The target was a plasmid stabilization system protein from Hyphomicrobiales, possibly a single domain of it. The binding site lay mostly on helices, with a small contribution from a strand, and mixed charged side chains with hydrophobic ones.

Target sequence: MKYTVLFSDDAEEDVAELLEYLVPAAGEKVAKRYVDRLIDYCYSFETFPERGVFSNKRPGLRLVGYRRKATIAFQVKGDVVVIARIFHRGRNIDFGDASSDLD

The binder was a nanobody (VHH), which began as: EVQLVESGGGLVQPGGSLRLSCAASGFTLELYFMSWVRQAPGKGLEWIGRINYIAGTKYNPSLESLVTISRDNSKNTLYLQMNSLRAEDTATYYCARGGRTSKGPNLIDLEYWGQGTTVTVSS

Structure prediction before any mutation:
């Protein structure tokens, strides 16, 4: 069964904020590659979306980590996966490690 | 240097369709919130809509059924598709670059503007 993956308005803004932090720190090419892989990971929830742990903040909200630098908050509603938020350590990203992780 | 060049304007009959283009140079278009804005003769600026990095679009509710914003990242070009055009859609159409975090119809956050392309809807 394949799910439709959608980004909430808040998640779209979270991506924008991540680019705002990453582009000055790592340059457009590295920042784009990292963010594209994160977005691709979110779209991979089209199969087997029942991963991660449930949040105690909102019924049905799931949390899953991405490369120890981000937490993706999402919900599964019928045949739709809604990416609700992307929490990121943008101000704390160590690009020495992040450069290795981005490969 | 940041440049935005709109094209595709002209005379179109009522009920017609038109696609406007905005060629961007000096920056990577997809990394920014990009907006379309129009100004009818003798009127103020009216925000049409925007597109963000993940191709998420938002539109002015009064225009949502008439317009579609898209882009071609390989050509660094933004598009505005307009359908079912009416005389009231006669305006100069601008593309504009926001920040990476700009939201909605806040025209103050639009730092770079093209010179505009004029659309005239007339019989």
């Amino acid at each position: 069964m394949k799910y439709t993956v959608l980004f909430s308005d808040d998640a779209e803004e979270d991506v924008a904020e991540l680019l705002e932090y990453l582009v000055p720190a790592a340059g457009e090419k590295v920042a784009k590659r990292y963010v594209d892989r994160l977005i691709d990971y979110c779209y991979s929830f089209e199969t087997f979306p029942e991963r991660g742990v449930f949040s105690n903040k909102r019924p049905g909200l799931r949390l899953v980590g991405y490369r120890r630098k981000a937490t993706i908050a999402f919900q599964v509603k019928g045949d739709v996966v809604v990416i609700a938020r992307i929490f990121h350590r943008g101000r704390n990203i160590d690009f020495g490690d992040a450069s290795s992780d981005l490969d | 240097e940041v440049q935005l060049v709109e094209s595709g304007g002209g005379l179109v009959q009522p009920g017609g369709s038109l696609r406007l283009s905005c060629a961007a140079s000096g920056f990577t278009l997809e990394l920014y919130f990009m907006s379309w804005v129009r100004q009818a003769p003798g009127k103020g600026l009216e925000w049409i809509g925007r597109i963000n990095y993940i191709a998420g679009t938002k539109y002015n509710p009064s225009l949502e059924s008439l317009v579609t914003i898209s882009r071609d990242n390989s050509k660094n070009t933004l598009y505005l598709q307009m359908n079912s055009l009416r005389a009231e859609d006669t305006a100069t159409y601008y593309c504009a670059r926001g920040g990476r975090t700009s939201k909605g119809p806040n025209l103050i956050d639009l730092e770079y503007w093209g010179q505009g392309t004029t659309v005239t809807v007339s019989s």

All structures and binding outcomes described here were predicted by computation, and none was measured. Numbering runs sequentially along each chain and follows no antibody convention.

In the starting model, the binder's CDR1 loop lay against target Ala16, Glu28 and Lys32. CDR2 reached target residues including Phe7, Glu12, Asp36 and Ile39, while CDR3 followed the helix from Glu13 to Val23. Each candidate was made from, and compared with, the best design so far, called the reference.

## Candidate 1: Ile54 to His

Mutating Ile54 to His in CDR2 gave a candidate that ranked worse than the starting design. The isoleucine had rested against target Phe7, Glu12 and Ile39. The mutant could not be placed reliably, so its contacts were unknown, but a polar imidazole may have been a poor partner for this largely hydrophobic patch.

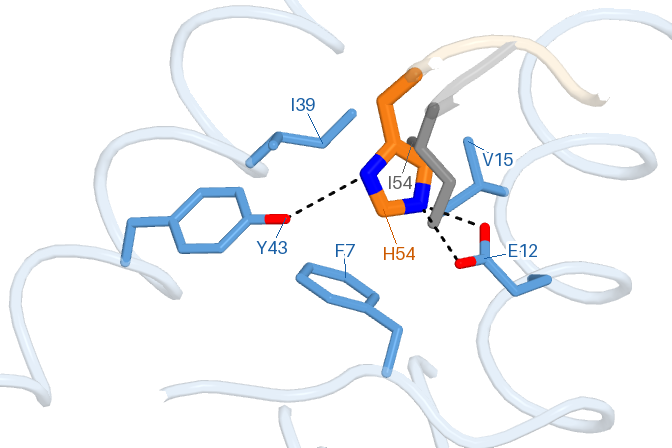
Binder Ile54 to His, with the old side chain in gray, the new one in orange, and target residues including Phe7, Glu12 and Ile39 in blue. Here and below, any dashes link polar atoms that lie close in one sampled model; the text counts only contacts that most of the models share.

## Candidate 2: Arg100 to Pro

Changing Arg100 to Pro in CDR3 left the ranking about the same, and the reference stood. Arginine had stretched across target Leu19, Glu20 and Val23, whereas proline only grazed Glu20. Some packing by binder Tyr53 and Thr101 also disappeared. New hydrogen bonds to target Glu28, from binder Tyr32 and the backbone of Thr28, may have offset these losses.

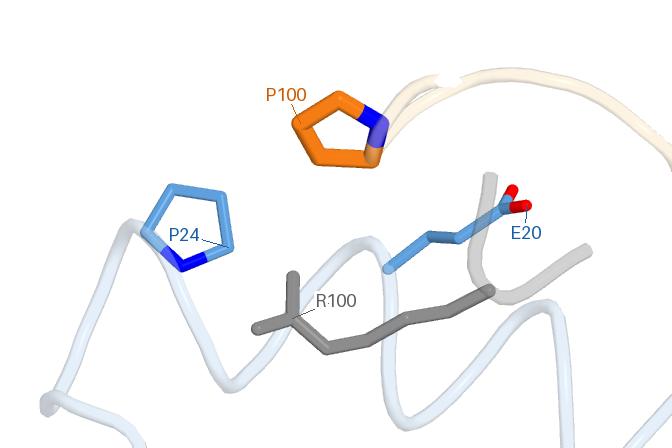
Binder Arg100 to Pro beside target Glu20 and Pro24, with the old binder laid onto the new pose.

## Candidate 3: Leu31 to Lys and Lys103 to Ala

With Leu31 to Lys and Lys103 to Ala, the binder was predicted to bind far more weakly. Leu31 had leaned on target Glu28, and Lys103 on target Glu13. No dependable pose emerged for the mutant. Losing a hydrophobic side chain in CDR1 or a positive charge in CDR3 could each have been costly, and the two effects could not be separated.

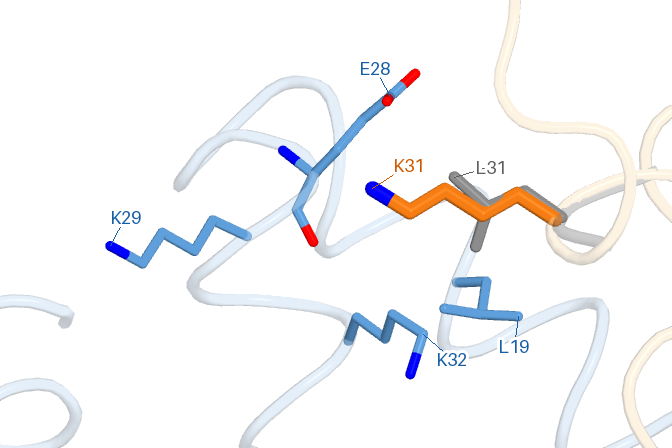
Binder Leu31 to Lys near target Leu19, Glu28, Lys29 and Lys32, with the variant laid onto the earlier design's pose.

## Candidate 4: Arg100 to Glu

The charge reversal Arg100 to Glu ranked worse. Arginine had lain against target Leu19, Glu20 and Val23, but the position of its replacement was uncertain. Repulsion was a plausible cause, since this target helix already carried Glu13, Glu17 and Glu20.

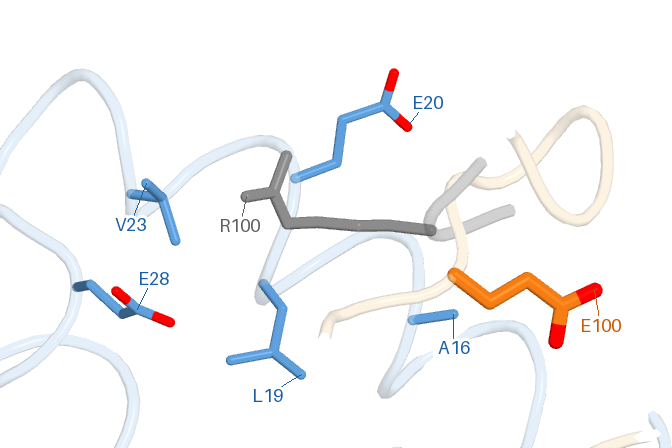
Binder Arg100 to Glu, shown with target residues including Leu19, Glu20 and Val23.

## Candidate 5: Ile54 to Phe

The Ile54 to Phe mutant was predicted to bind far more tightly and became the reference. Phenylalanine kept the contacts with target Phe7, Glu12 and Ile39 and also reached Val15, suggesting that the larger nonpolar ring filled the patch more completely.

Elsewhere, binder Tyr53 traded its packing on target Lys32 for a hydrogen bond, and new backbone hydrogen bonds joined binder Thr28 to target Glu28 and binder Thr101 to target Glu13. The improvement came despite the loss of the salt bridge from binder Arg50 to target Glu12 and of Arg100's contact with target Val23.

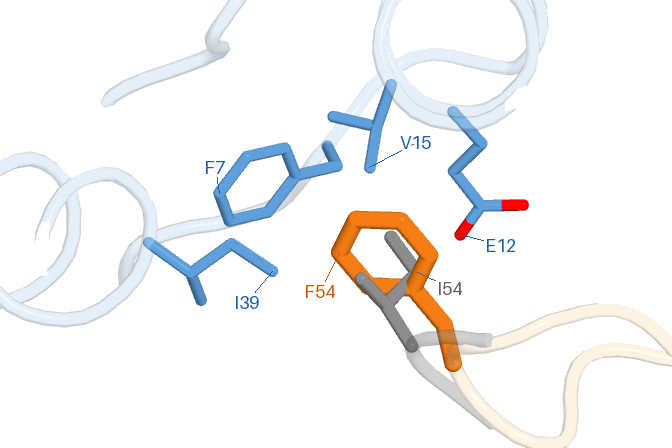
Binder Ile54 to Phe among target Phe7, Glu12, Val15 and Ile39.

## Candidate 6: Thr28 to Arg and Tyr53 to Gln

Together, Thr28 to Arg and Tyr53 to Gln ranked far worse than the new reference. Binder Thr28 had hydrogen-bonded to target Glu28. Tyr53 had covered target Leu19, Val35 and Ile39 while hydrogen-bonding to Lys32 and Asp36. Glutamine could offer hydrogen bonds but no aromatic surface, and arginine added positive charge near the target's lysines. Without a trustworthy pose, both explanations remained conjecture.

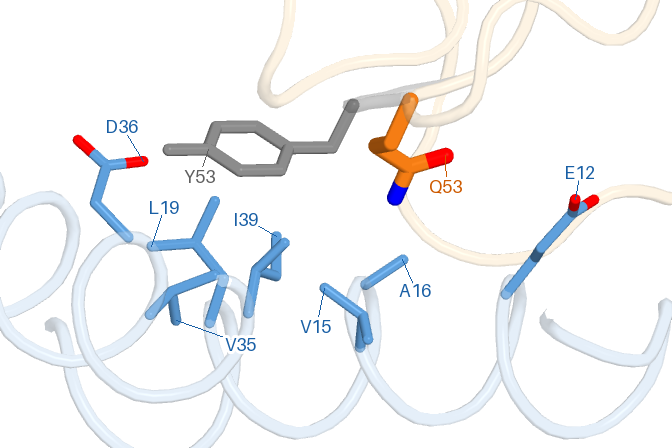
Binder Tyr53 to Gln, with target residues including Leu19, Val35, Asp36 and Ile39.

## Candidate 7: Thr28 to Val

Thr28 to Val, which exchanged a hydroxyl for a methyl group, weakened predicted binding. Valine preserved the backbone hydrogen bond to target Glu28 but replaced the side-chain bond with simple packing. The hydrogen bonds from binder Tyr53 to target Lys32 and from binder Thr101 to target Glu13 also vanished. New contacts by binder Tyr32 and Arg100 apparently did not compensate, and valine may have been too short to repay the lost hydroxyl with added surface.

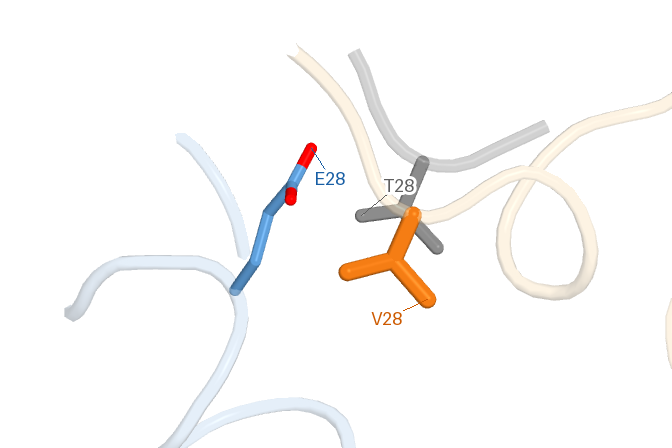
Binder Thr28 to Val next to target Glu28.

## Candidate 8: Phe54 to Arg

When Phe54 was mutated to Arg, the candidate ranked far worse. Arginine formed a salt bridge with target Glu12 and a hydrogen bond with Tyr43, and it still touched Ile39, but it gave up Phe7 and Val15. The new polar interactions seemed to be worth much less than hydrophobic coverage here, perhaps because a charged group pays heavily for shedding water.

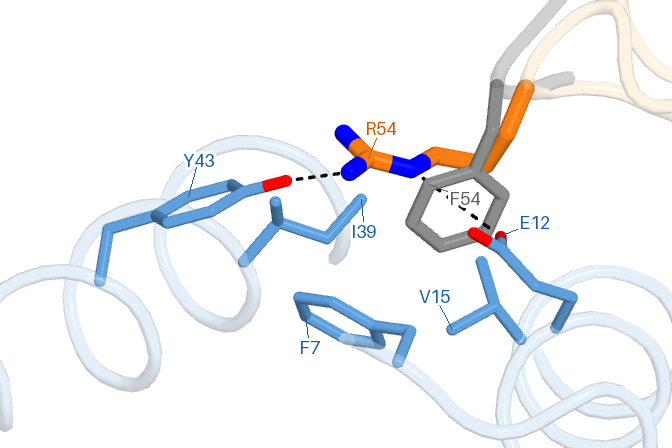
Binder Phe54 to Arg among target Phe7, Glu12, Val15, Ile39 and Tyr43.

## Candidate 9: Phe27 to His and Ser102 to Asp

Pairing Phe27 to His with Ser102 to Asp made no appreciable difference to the ranking, and neither was kept. Binder position 27 only brushed target Glu28 with either side chain. Aspartate lost the serine's hydrogen bonds to target Glu13 and sat near the similarly charged target Asp10. A new salt bridge from binder Arg100 to target Glu13 and a hydrogen bond from binder Tyr32 to target Glu28 may have restored the balance.

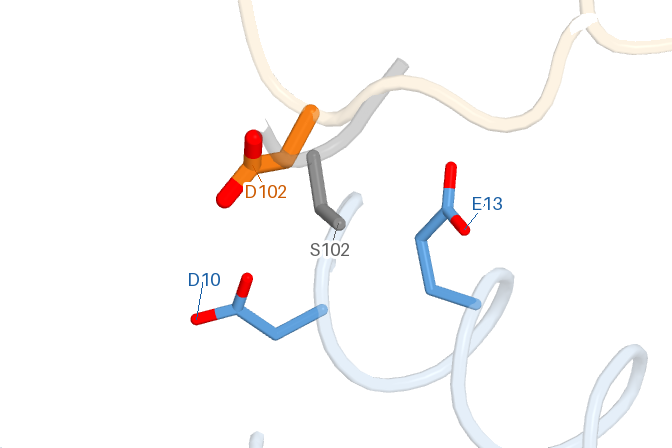
Binder Ser102 to Asp near target Asp10 and Glu13.

## Candidate 10: Thr28 to Ile and Arg100 to Pro

The combination of Thr28 to Ile and Arg100 to Pro ranked better, and both mutations joined Phe54 in the reference. Like valine, isoleucine retained the backbone hydrogen bond and packed against target Glu28, but it extended to Lys29 and Lys32 as well. Proline gave up arginine's salt bridge with target Glu20 and settled against Leu19 and Glu20.

Binder Tyr32 also engaged target Glu28, although Tyr53, Thr101 and Ser102 of the binder lost hydrogen bonds and its Glu30 drew near the negatively charged target Asp36. Isoleucine's longer reach offered an attractive explanation, but neither mutation was tested alone in this background.

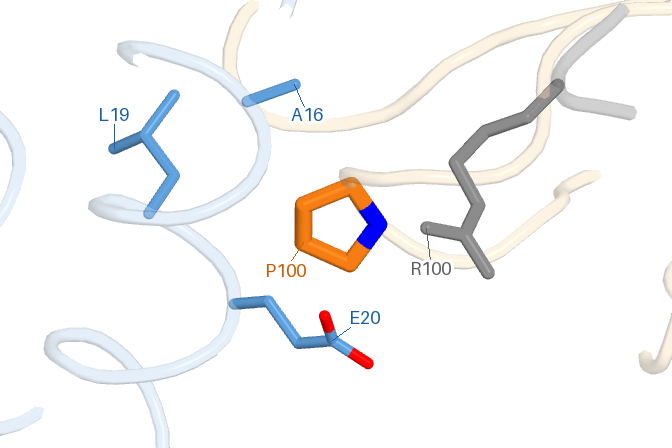
Binder Arg100 to Pro beside target Ala16, Leu19 and Glu20, with the old binder superimposed on the new pose.

## Candidate 11: Ile28 to Arg and Pro100 to Ser

After Ile28 to Arg and Pro100 to Ser, predicted binding was far weaker. Arginine kept the backbone bond to target Glu28, but lost Lys29 and placed its positive charge close to target Lys32. Serine no longer reached target Leu19 and scarcely met Glu20. Charge repulsion, thinner packing or both could have accounted for the drop.

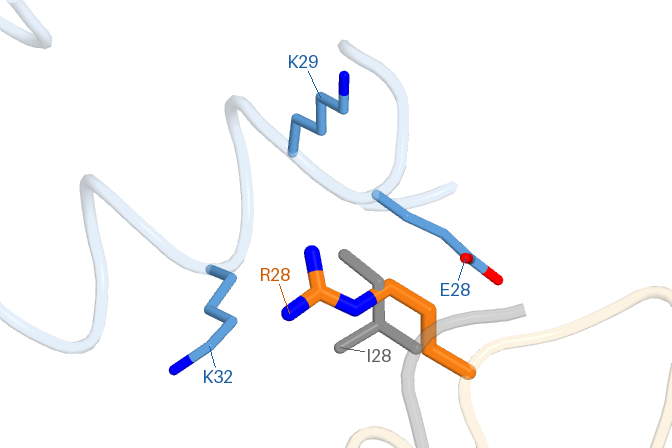
Binder Ile28 to Arg facing target Glu28, Lys29 and Lys32.

## Candidate 12: Phe33 to Val

Phe33 to Val in CDR1 ranked better and was carried into the reference. Phenylalanine had touched target Ala16, whereas valine made no lasting contact with the target, so its own contacts did not explain the gain. However, binder Tyr53 now reached target Val15, and Pro100 reached target Ala16. The smaller side chain may have let the neighbouring loops sit more snugly against the helix.

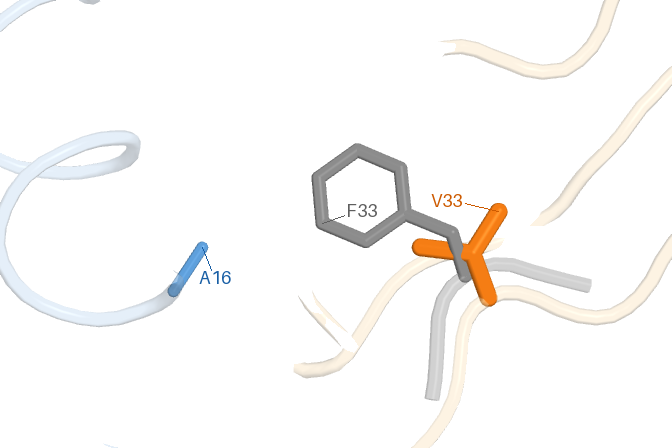
Binder Phe33 to Val, shown with target Ala16.

## Candidate 13: Tyr53 to Lys and Pro100 to Arg

A candidate bearing Tyr53 to Lys and Pro100 to Arg was predicted to bind far more weakly. Both new side chains formed salt bridges, Lys53 with target Asp36 and Arg100 with target Glu20. Yet lysine lost the tyrosine's contacts with target Val15 and Ile39, while arginine exchanged target Ala16 for Val23. Because arginine and proline had ranked alike in candidate 2, the missing ring was the likelier cause, though it was not isolated.

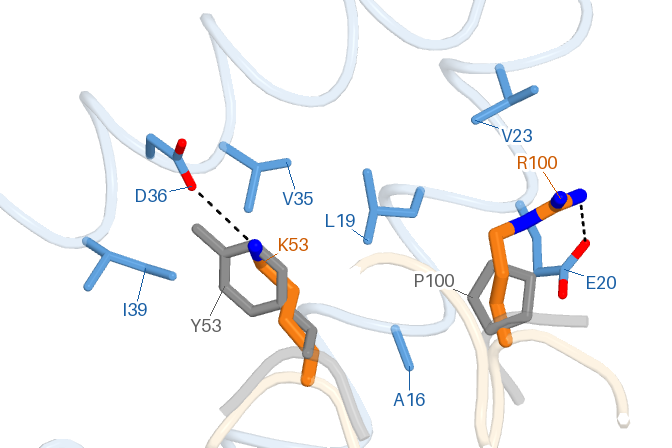
Binder Tyr53 to Lys and Pro100 to Arg, with target residues including Leu19, Glu20, Val35 and Asp36.

## Candidate 14: Phe54 to Leu

Mutation of Phe54 to Leu produced a worse ranking. Leucine touched target Phe7, Glu12 and Ile39 but missed Val15, just as isoleucine had. Binder Tyr53 gained a hydrogen bond to the backbone of target Asp36, evidently too little to compensate. The position appeared to reward the size and shape of the phenyl ring as well as its hydrophobicity.

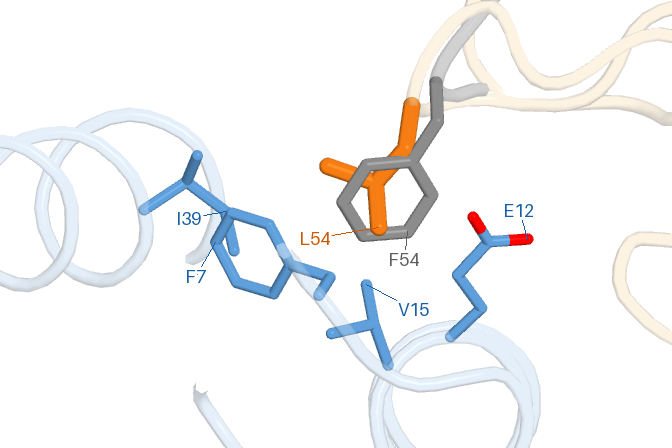
Binder Phe54 to Leu among target Phe7, Glu12, Val15 and Ile39.

## Candidate 15: Glu30 to His and Tyr53 to Met

Glu30 to His combined with Tyr53 to Met ranked far worse. Histidine relieved the close approach of negative charges at target Asp36, but reduced the salt bridge with target Lys32 to a packing contact. Methionine held target Val15 and Leu19 while losing Val35, Ile39 and the hydrogen bond to Asp36. Either mutation could have contributed, and fresh contacts by binder Leu31 and Thr101 did not rescue the pair.

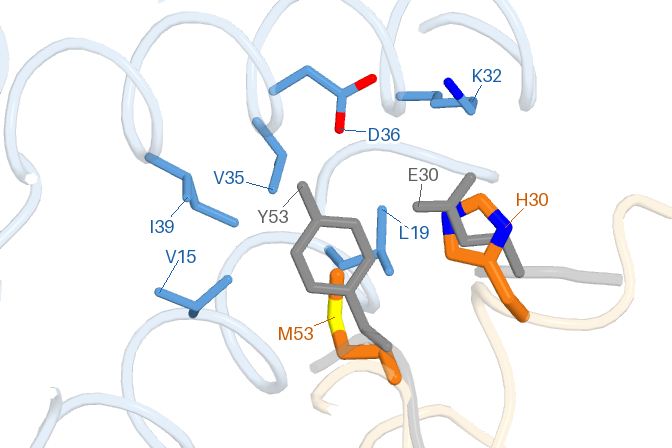
Binder Tyr53 to Met and Glu30 to His, with target residues including Val15, Leu19, Lys32 and Asp36.

## Candidate 16: Tyr53 to Phe and Arg97 to Tyr

With Tyr53 to Phe and Arg97 to Tyr, the nanobody was predicted to bind more weakly. Phenylalanine stayed on target Leu19 and Val35, but lost Val15, Ile39 and the hydrogen bond to Asp36, hinting that the hydroxyl had helped position the ring. Neither residue at binder position 97 contacted the target consistently, although an indirect effect on CDR3 could not be excluded.

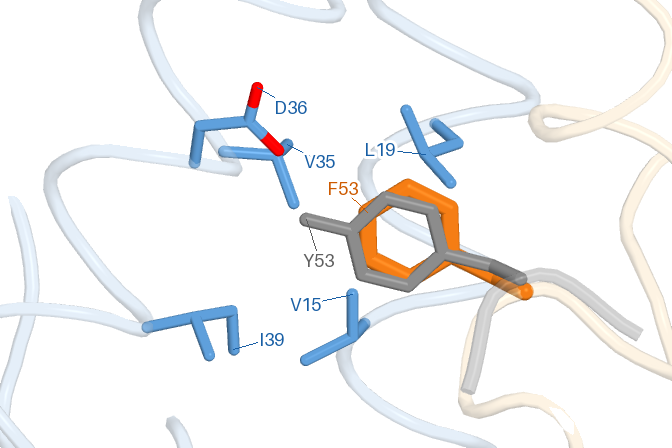
Binder Tyr53 to Phe among target Val15, Leu19, Val35, Asp36 and Ile39.

## The final design

Candidate 12 was the best overall. It ranked far better than the starting design, and its interface was predicted with confidence. It carried Thr28 to Ile, Phe33 to Val, Ile54 to Phe and Arg100 to Pro.

Final sequence: EVQLVESGGGLVQPGGSLRLSCAASGFILELYVMSWVRQAPGKGLEWIGRINYFAGTKYNPSLESLVTISRDNSKNTLYLQMNSLRAEDTATYYCARGGPTSKGPNLIDLEYWGQGTTVTVSS

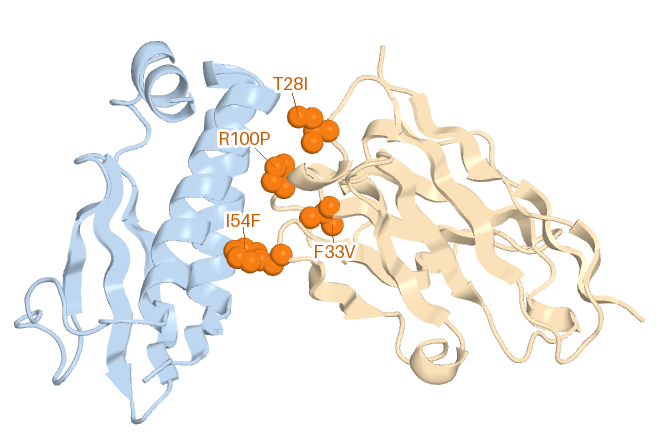
The whole final complex, with the target in pale blue, the binder in pale orange and the side chains that differ from the start as orange spheres.

## What the predictions favored

Above all, the predictions favored adjacent aromatic residues in CDR2. Binder position 54 did best with phenylalanine, which spanned target Phe7, Glu12, Val15 and Ile39. Position 53 did best with tyrosine, whose ring covered target Val15, Leu19, Val35 and Ile39 and whose hydroxyl could bond to Asp36. Every candidate lacking that tyrosine ranked lower, although each carried a second mutation.

Around this core, the favored binder had Ile28 reaching along target Glu28, Lys29 and Lys32, together with Pro100 against target Ala16, Leu19 and Glu20. At binder position 33, a compact valine was preferred to phenylalanine. Binder Leu31, Tyr32 and Thr101 supplied further contact, while Glu30 and Lys103 formed salt bridges with target Lys32 and Glu13, respectively.

The predictions argued against histidine, arginine or a smaller aliphatic side chain at binder position 54, glutamate at 100, and valine at 28. Arginine at 28 was also suspect, though it was tested only in pairs. Despite this target's many charges, candidates that gained a salt bridge at position 53 or 54 while giving up aromatic packing were predicted to bind far more weakly.